# Editing a minibinder against an EXLDI protein

The target is an EXLDI protein from Actinomycetes, or possibly one domain of it. The site combines a tryptophan-rich helical stretch with neighbouring strands that carry several arginines. The binder, 92 residues long, meets it mainly through an acidic loop, its third strand and its second helix. All structures and binding effects here are predicted by computer, not measured.

Target sequence: MCKYTYMPNKTIYVSATDLPIFEQAAAMAGGLSPAIAAALRMYVSNRSAGRADMERQRTDDDLIELDVAEGPARVRTRFRGERIAKLSQTLGLRRITFEVYRTAKSQFALYIVDRPDWSRWSQDSSMWEDPQTWEPSFTQVQDRSLQVFETMDELLAALPGDLVNAARFAIEGPSVRVLDI

Starting binder: SIKVNLSVEEAMELVREAAERLLAAEEPENLAILVMVNPLTRAVEVDIVPISEADEDYEDENGLYPIAFVPAKHLKYLYEVSEKHLRYAFGE

Co-folded model of the target and the binder:
Amino acid sequence: MCKYTYMPNKTIYVSATDLPIFEQAAAMAGGLSPAIAAALRMYVSNRSAGRADMERQRTDDDLIELDVAEGPARVRTRFRGERIAKLSQTLGLRRITFEVYRTAKSQFALYIVDRPDWSRWSQDSSMWEDPQTWEPSFTQVQDRSLQVFETMDELLAALPGDLVNAARFAIEGPSVRVLDI
Amino acid sequence: SIKVNLSVEEAMELVREAAERLLAAEEPENLAILVMVNPLTRAVEVDIVPISEADEDYEDENGLYPIAFVPAKHLKYLYEVSEKHLRYAFGE
């Protein structure tokens, strides 16, 4: 039984339009099977090389890429740095995430995402019974902003007051907490 | 490819088709309908996703944003929520 297209003894339909190139390739390679195998090796090699190039671009450890809302558009924004804190809060049907980065030029970048809390839409049956709770003007606002600050005090002044202490501890503490358990 | 310049009525047809697929699924109670739009191009995608993915940050190279997430157990609200949110997103 041939389980998939990868098994030996595969059958390929060749249209009349394509037949000449198949015959030419077979003549060049000494048979149709070796011609197809060579073509597939080239195809896979080309895609692997392209994937490797994309992977090298994406594995630069200190390159940060963020989508930032600029009016109706989103702009892919890049800078070198490290995320040093991530905080979130849920306010009703909204989820607001604050990401703090230390940049390579020793600045602080604050990335704020304000979006619907989709988990509330899945978990809270009572919101569905009151149409006012899911009116678009209450639930369909999404924002992604990035601000850059020279000092930590300036950064902390831009946060909601109830998050300042948590942000300070996250920024000044170790990024990894080791438990003796 | 993603169709652009959809009317609300055309987008609602995608919502109806997604609802039919969700109801035909093996375990629909674990699924939700996700409506995504690009307000600039009026592109619309309507997907069926696991409810467990409700907290995912949906980012799309084509600029689509989620505007509604309707679990199967609340499917009776799907059309009203989707149409209202689509009209809001399209400025209608």

Each mutant is built on the best design so far and compared with it. Edited positions always belong to the binder.

## The third strand and its surroundings

Glutamate in place of Phe69 is expected to weaken binding. The phenylalanine lies against target Trp118 and Trp121, and without it the binder has no reliable placement. A charged carboxylate is probably a poor partner for these largely nonpolar rings.

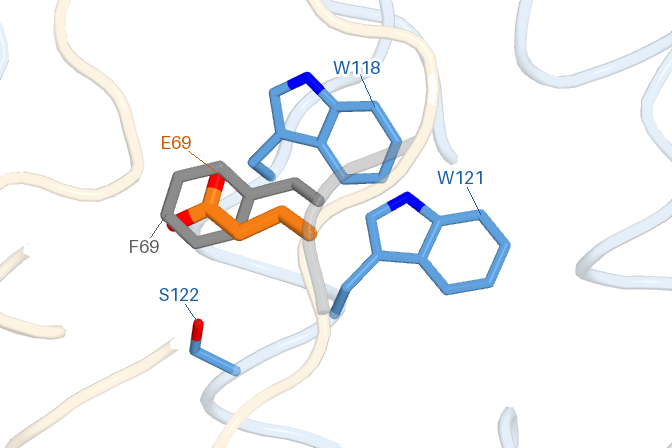
Glutamate in place of Phe69 near target Trp118, Trp121 and Ser122, with the old side chain gray, the new one orange and target residues blue. In every panel, a dashed line is a polar contact in that particular model; the description keeps to bonds found in a majority of the models.

Logged tyrosine in place of Pro66, lysine in place of His74 and valine in place of Tyr77. Predicted affinity: much worse. Originally, Pro66 touches target Trp118, His74 hydrogen-bonds to target Ser125, and both His74 and Tyr77 cover target Trp128. Stripping rings from around Trp128 may hurt, but the mutant's placement is too uncertain to tell.

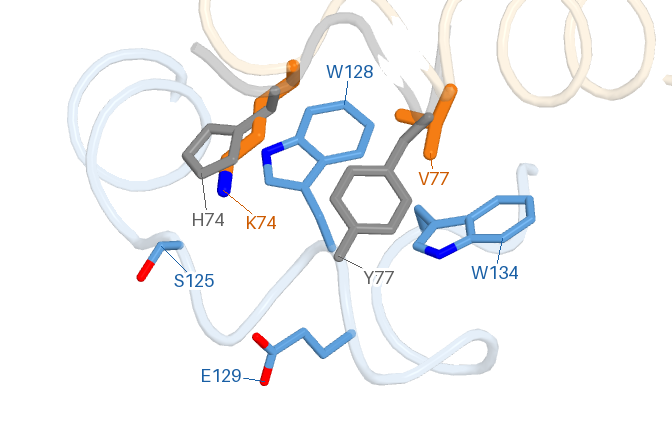
Lysine in place of His74 and valine in place of Tyr77, with target Ser125, Trp128 and Trp134.

With methionine in place of Tyr65, the interface is predicted to bind better. The tyrosine meets target Arg74, while methionine also reaches target Gln140 and Gln142. Its flexible chain seems to fit among these long side chains better than a rigid ring. Binder Asp55 also gains contact with target Arg95. This mutant becomes the best design so far.

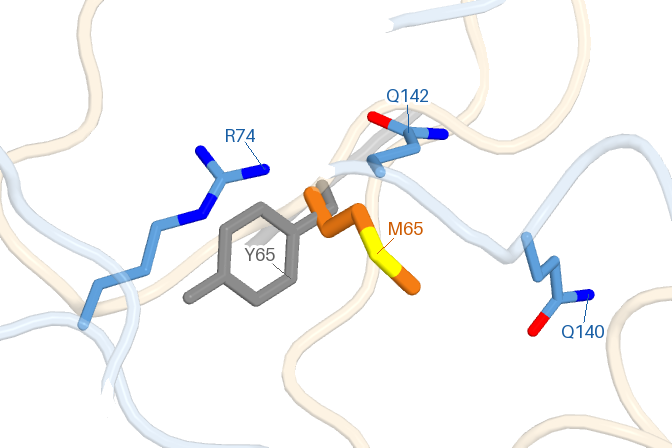
Methionine in place of Tyr65, with target Arg74, Gln140 and Gln142.

Threonine in place of Leu40, glutamate in place of Ala68 and leucine in place of Tyr77 are together expected to weaken binding. The smaller, polar Thr40 gives up leucine's contact with target Pro72 and Ala73. Leu77 still reaches target Trp128, but Glu68 brings a charge against target Trp121, which binder Val81 no longer touches. Any of the edits could contribute.

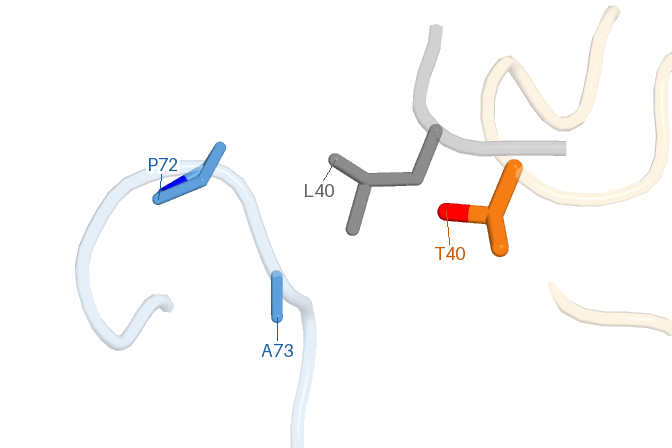
Threonine in place of Leu40, with target Pro72 and Ala73.

Logged valine in place of Leu64, tyrosine in place of Val70 and phenylalanine in place of Lys84. Predicted affinity: sharply lower. Beforehand, Leu64's backbone bonds to target Arg74, Val70 sits against target Trp128, and Lys84 forms a salt bridge with target Glu135. No trustworthy arrangement emerges for the mutant, so crowding by the new rings is only a guess.

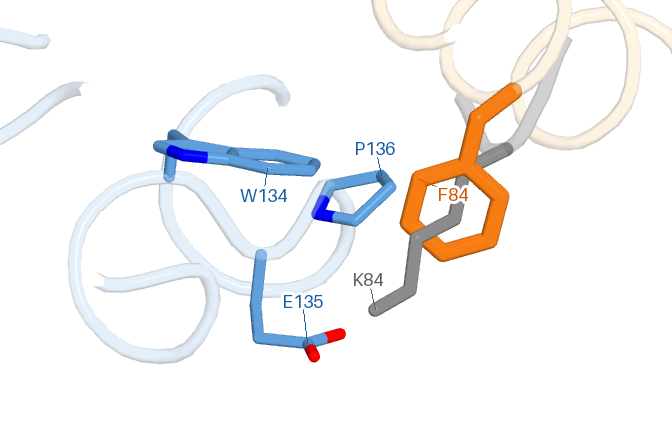
Phenylalanine in place of Lys84, with target Trp134, Glu135 and Pro136.

With valine in place of Leu40, the interface is predicted to bind about the same. The shorter side chain keeps target Pro72 and lets go of target Ala73, suggesting that the latter contact matters little. Leu40 stays.

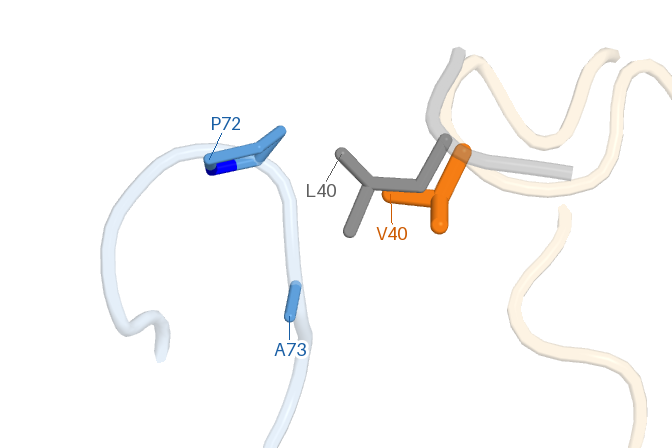
Valine in place of Leu40, with target Pro72 and Ala73.

## The acidic loop and flanking contacts

Glutamate in place of Asp57, phenylalanine in place of Tyr58 and glutamate in place of Met65 are expected to weaken binding. Glu57 only grazes target Arg115, and Phe58 finds target Trp118. Glu65 forms salt bridges with target Arg74 and Arg144 but gives up methionine's contacts with target Gln140 and Gln142. Binder Asp55 also loses its backbone bond to Arg115. The new charge pairs apparently do not offset the losses.

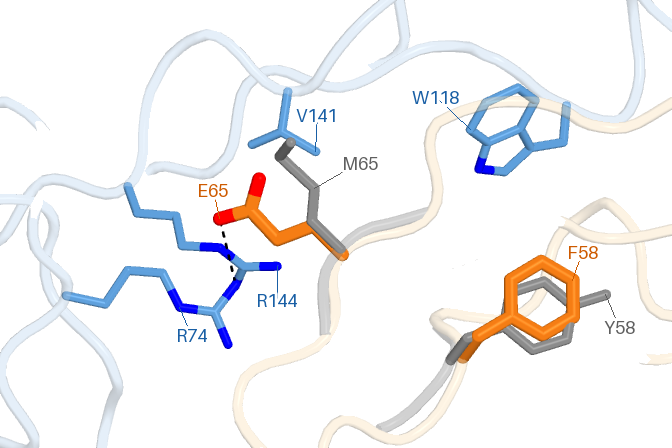
Glutamate in place of Met65 and phenylalanine in place of Tyr58, with target Arg74, Trp118 and Arg144 and the old binder overlaid on the new pose.

Logged histidine in place of Asp57. Predicted affinity: worse. The edit removes a likely repulsion from target Glu99, but histidine merely brushes target Trp118. Elsewhere, binder Leu40 leaves target Pro72 and Ala73, and binder Met65 leaves target Arg74, so the cost may be indirect.

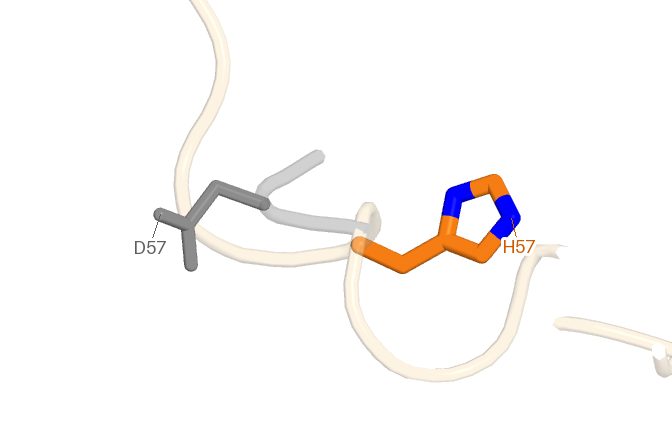
Histidine in place of Asp57, with the old binder overlaid on the new pose and no target residue near enough to draw.

With glutamate in place of Leu40, aspartate in place of Glu56, isoleucine in place of Val81 and phenylalanine in place of Tyr88, the interface is predicted to bind worse. Asp56 remains marginal, Phe88 keeps tyrosine's contacts, and Ile81 adds target Thr133. However, Glu40 leaves the nonpolar target Pro72 and Ala73, binder Met65 loses target Arg74, and binder His85 loses a hydrogen bond to target Gln140. These losses plausibly outweigh the gain.

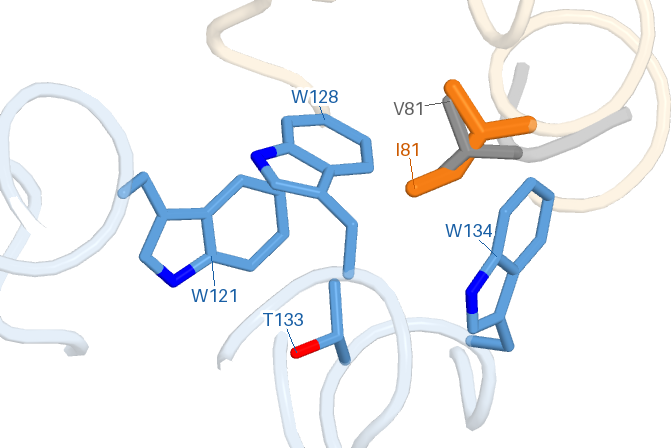
Isoleucine in place of Val81, with target Trp121, Trp128, Thr133 and Trp134.

Leucine in place of Ala54 is expected to weaken binding. Alanine touches target Trp118 and Ser119, whereas leucine keeps only Trp118. Binder Asp55 also loses target Arg95, and binder Pro71 loses target Trp121. With these neighbours, the extra bulk may nudge the binder out of position.

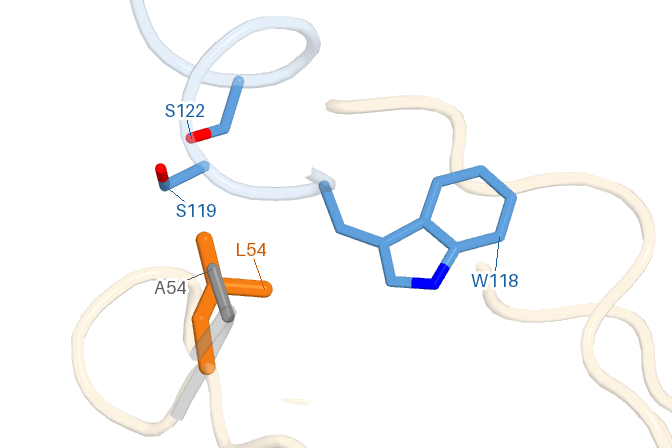
Leucine in place of Ala54, with target Trp118, Ser119 and Ser122.

## Along the strand, loop and second helix

Logged methionine in place of Pro66, glycine in place of Ala68, valine in place of Phe69 and isoleucine in place of Lys84. Predicted affinity: improved. Met66 keeps target Trp118, and Gly68 stays marginal. Val69 retains target Trp118 and Trp121 and adds target Ser122, so a small nonpolar residue can serve here. Ile84 keeps target Pro136 without the salt bridge to target Glu135. Binder Glu56 now engages target Arg95 and Arg115 as Asp55 releases them. No edit can be credited alone, and all four carry forward.

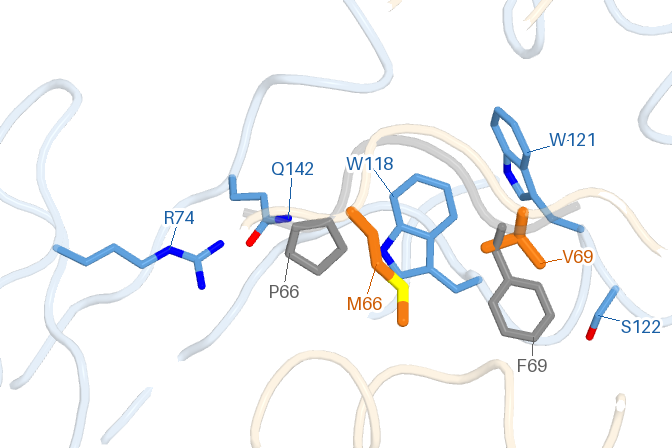
Valine in place of Phe69 and methionine in place of Pro66, with target Trp118, Trp121, Ser122 and Gln142.

With leucine in place of Ala54, aspartate in place of Asn62 and asparagine in place of His85, the interface is predicted to bind about the same. Leu54 gains a backbone bond to target Gln123. Asp62 pairs with target Arg76 but sits near the like-charged target Asp67. Asn85 keeps target Pro136 and Gln140 while losing histidine's bonds to target Thr133 and Thr139. Gains and losses may cancel, and the edits are not kept.

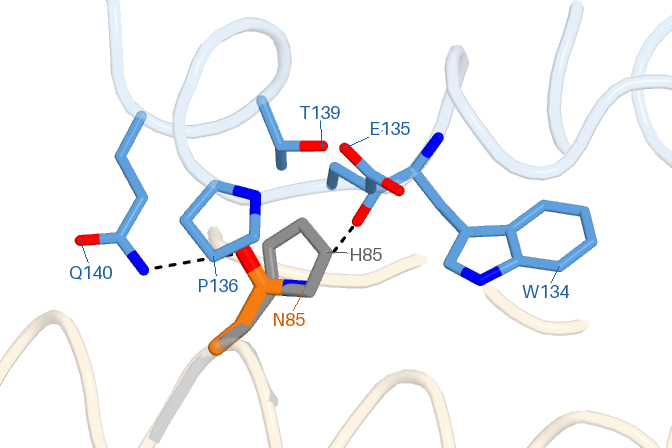
Asparagine in place of His85, with target Trp134, Pro136, Thr139 and Gln140 and the old binder overlaid on the new pose.

Lysine in place of Ala19, leucine in place of Ala54 and asparagine in place of Glu59 are expected to improve binding. Lys19 makes no lasting target contact. The binder shifts, and Leu54 rests against target Ser122 with its backbone bonded to target Gln123. Asn59 still touches target Arg115 but gives up glutamate's salt bridges to it and target Arg74. Binder Asp57 and Asp60 now pair with target Arg95 and Arg74, respectively. Leucine's value thus seems to depend on its surroundings. This becomes the best design so far.

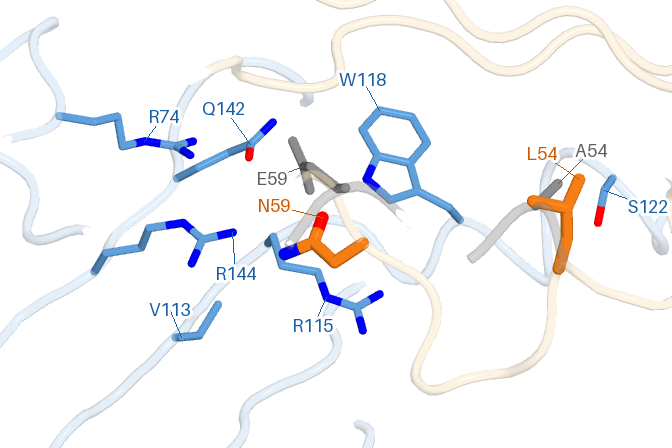
Asparagine in place of Glu59 and leucine in place of Ala54, with target Arg74, Arg115, Trp118 and Ser122.

Logged tyrosine in place of Leu64, arginine in place of Pro71, proline in place of Tyr77 and serine in place of His85. Predicted affinity: far worse. Pro71 and Tyr77 normally cover target Trp128, while His85 bonds to target Thr133, Thr139 and Gln140. The mutant cannot be placed with any certainty. Proline may distort the helix, and serine may be too short to stand in for histidine.

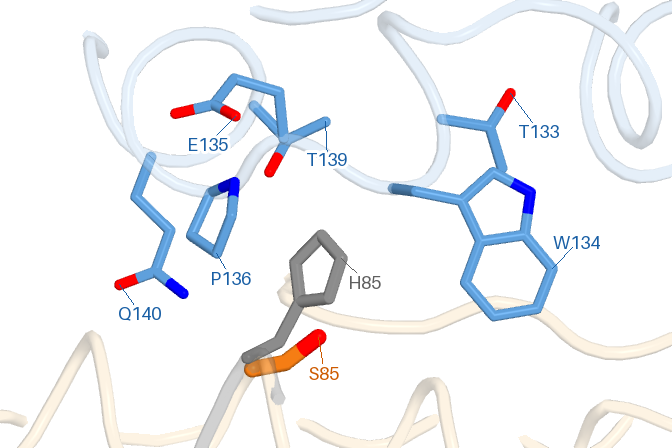
Serine in place of His85, with target Thr133, Trp134, Thr139 and Gln140 and the mutant overlaid on the earlier pose.

With isoleucine in place of Leu54, glutamate in place of Asp57, methionine in place of Val81 and proline in place of Tyr88, the interface is predicted to bind much as before. Ile54 adds target Trp118, Met81 adds target Trp121, and the longer Glu57 pairs with target Lys86 as well as Arg95. Pro88 keeps target Pro136 but loses Ser137 and Gln140, perhaps offsetting those gains. None is carried forward.

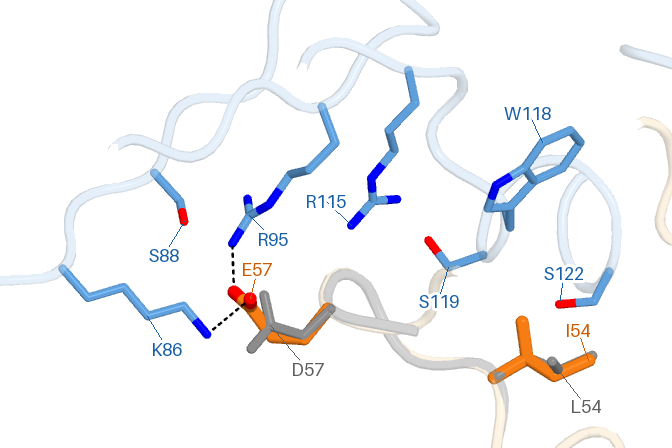
Isoleucine in place of Leu54 and glutamate in place of Asp57, with target Lys86, Arg95, Trp118 and Ser122.

Leucine in place of Met36, aspartate in place of Glu56 and aspartate in place of Gly63 are expected to weaken binding. Position 36 stays out of the interface. Asp56 keeps the salt bridge to target Arg95 but loses backbone bonds to it and target Arg115. Asp63 loses glycine's backbone bond to target Asp67. The loop may need glutamate's reach or glycine's flexibility.

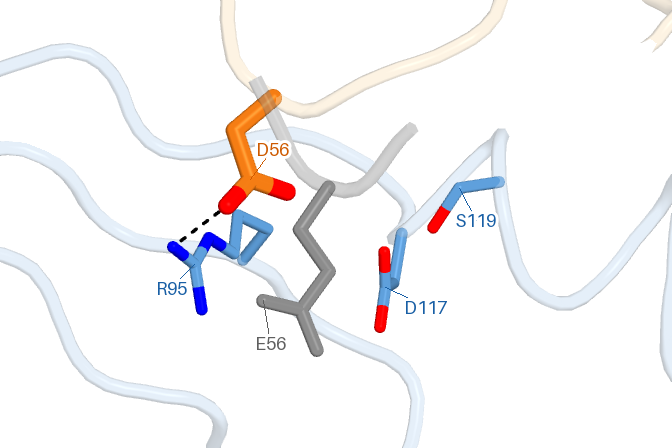
Aspartate in place of Glu56, with target Arg95, Asp117 and Ser119.

Logged serine in place of Asp55, tryptophan in place of Met65, glutamine in place of Val69 and arginine in place of Val70. Predicted affinity: greatly reduced. Ser55 has no stable contact, Trp65 trades target Gln142 for Pro72, Gln69 loses target Ser122, and Arg70 puts a charge beside target Trp128. The binder shifts, and its Leu54 leaves target Ser122 and Gln123. Added bulk and polarity along the strand probably spoil the fit.

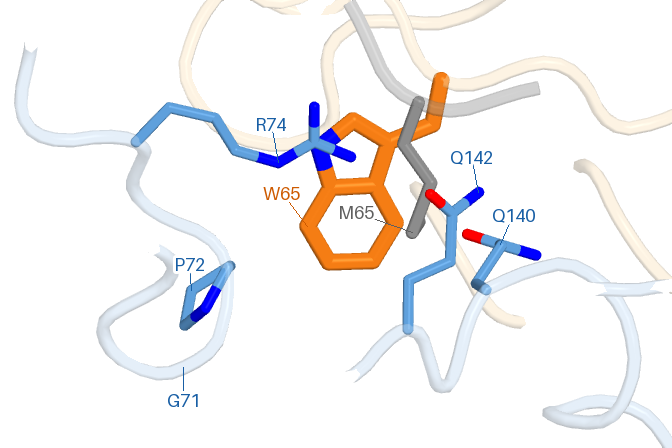
Tryptophan in place of Met65, with target Pro72, Arg74, Gln140 and Gln142.

## What the target wants

The best design overall carries Lys19, Leu54, Asn59, Met65, Met66, Gly68, Val69 and Ile84. It is predicted to bind far better than the start, with a confidently modelled interface.

Final binder: SIKVNLSVEEAMELVREAKERLLAAEEPENLAILVMVNPLTRAVEVDIVPISELDEDYNDENGLMMIGVVPAKHLKYLYEVSEIHLRYAFGE

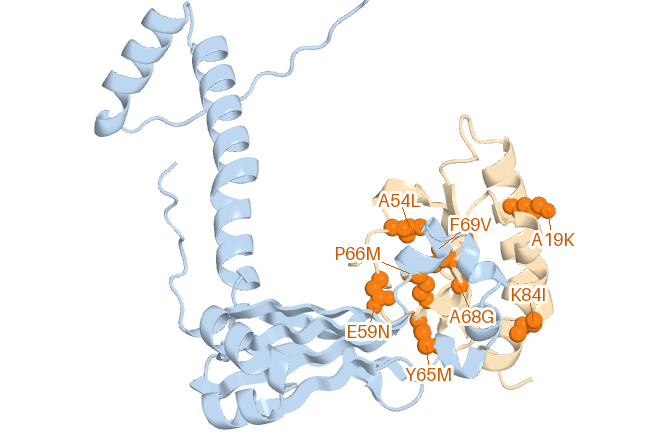
The whole final complex, with the target pale blue, the binder pale orange and side chains that differ from the start as orange spheres.

The predictions favor nonpolar cover for the target's tryptophans: binder Met66 and Val69 at Trp118, Val70 and Pro71 at Trp128, and Tyr77 and Val81 across Trp128 and Trp134. They favor flexible methionine at binder position 65, among target Arg74, Gln140 and Gln142, the only gain traced to a single edit. Binder His74 and His85 supply rings that also hydrogen-bond, while Ile84 and Tyr88 cover target Pro136.

In the binder's loop, the predictions favor acids facing the target's arginines, with Glu56 and Asp57 at Arg95 and Asp60 at Arg74 and Arg144, supported by backbone hydrogen bonds. Leucine suits position 54 only in some settings.

They disfavor glutamate at binder position 69 and, in the setting tested, histidine at 57. Less certainly, since these edits come in groups, they argue against large or charged residues at 70, losing the ring at 77, and trading Met65's close fit for salt bridges or bulk.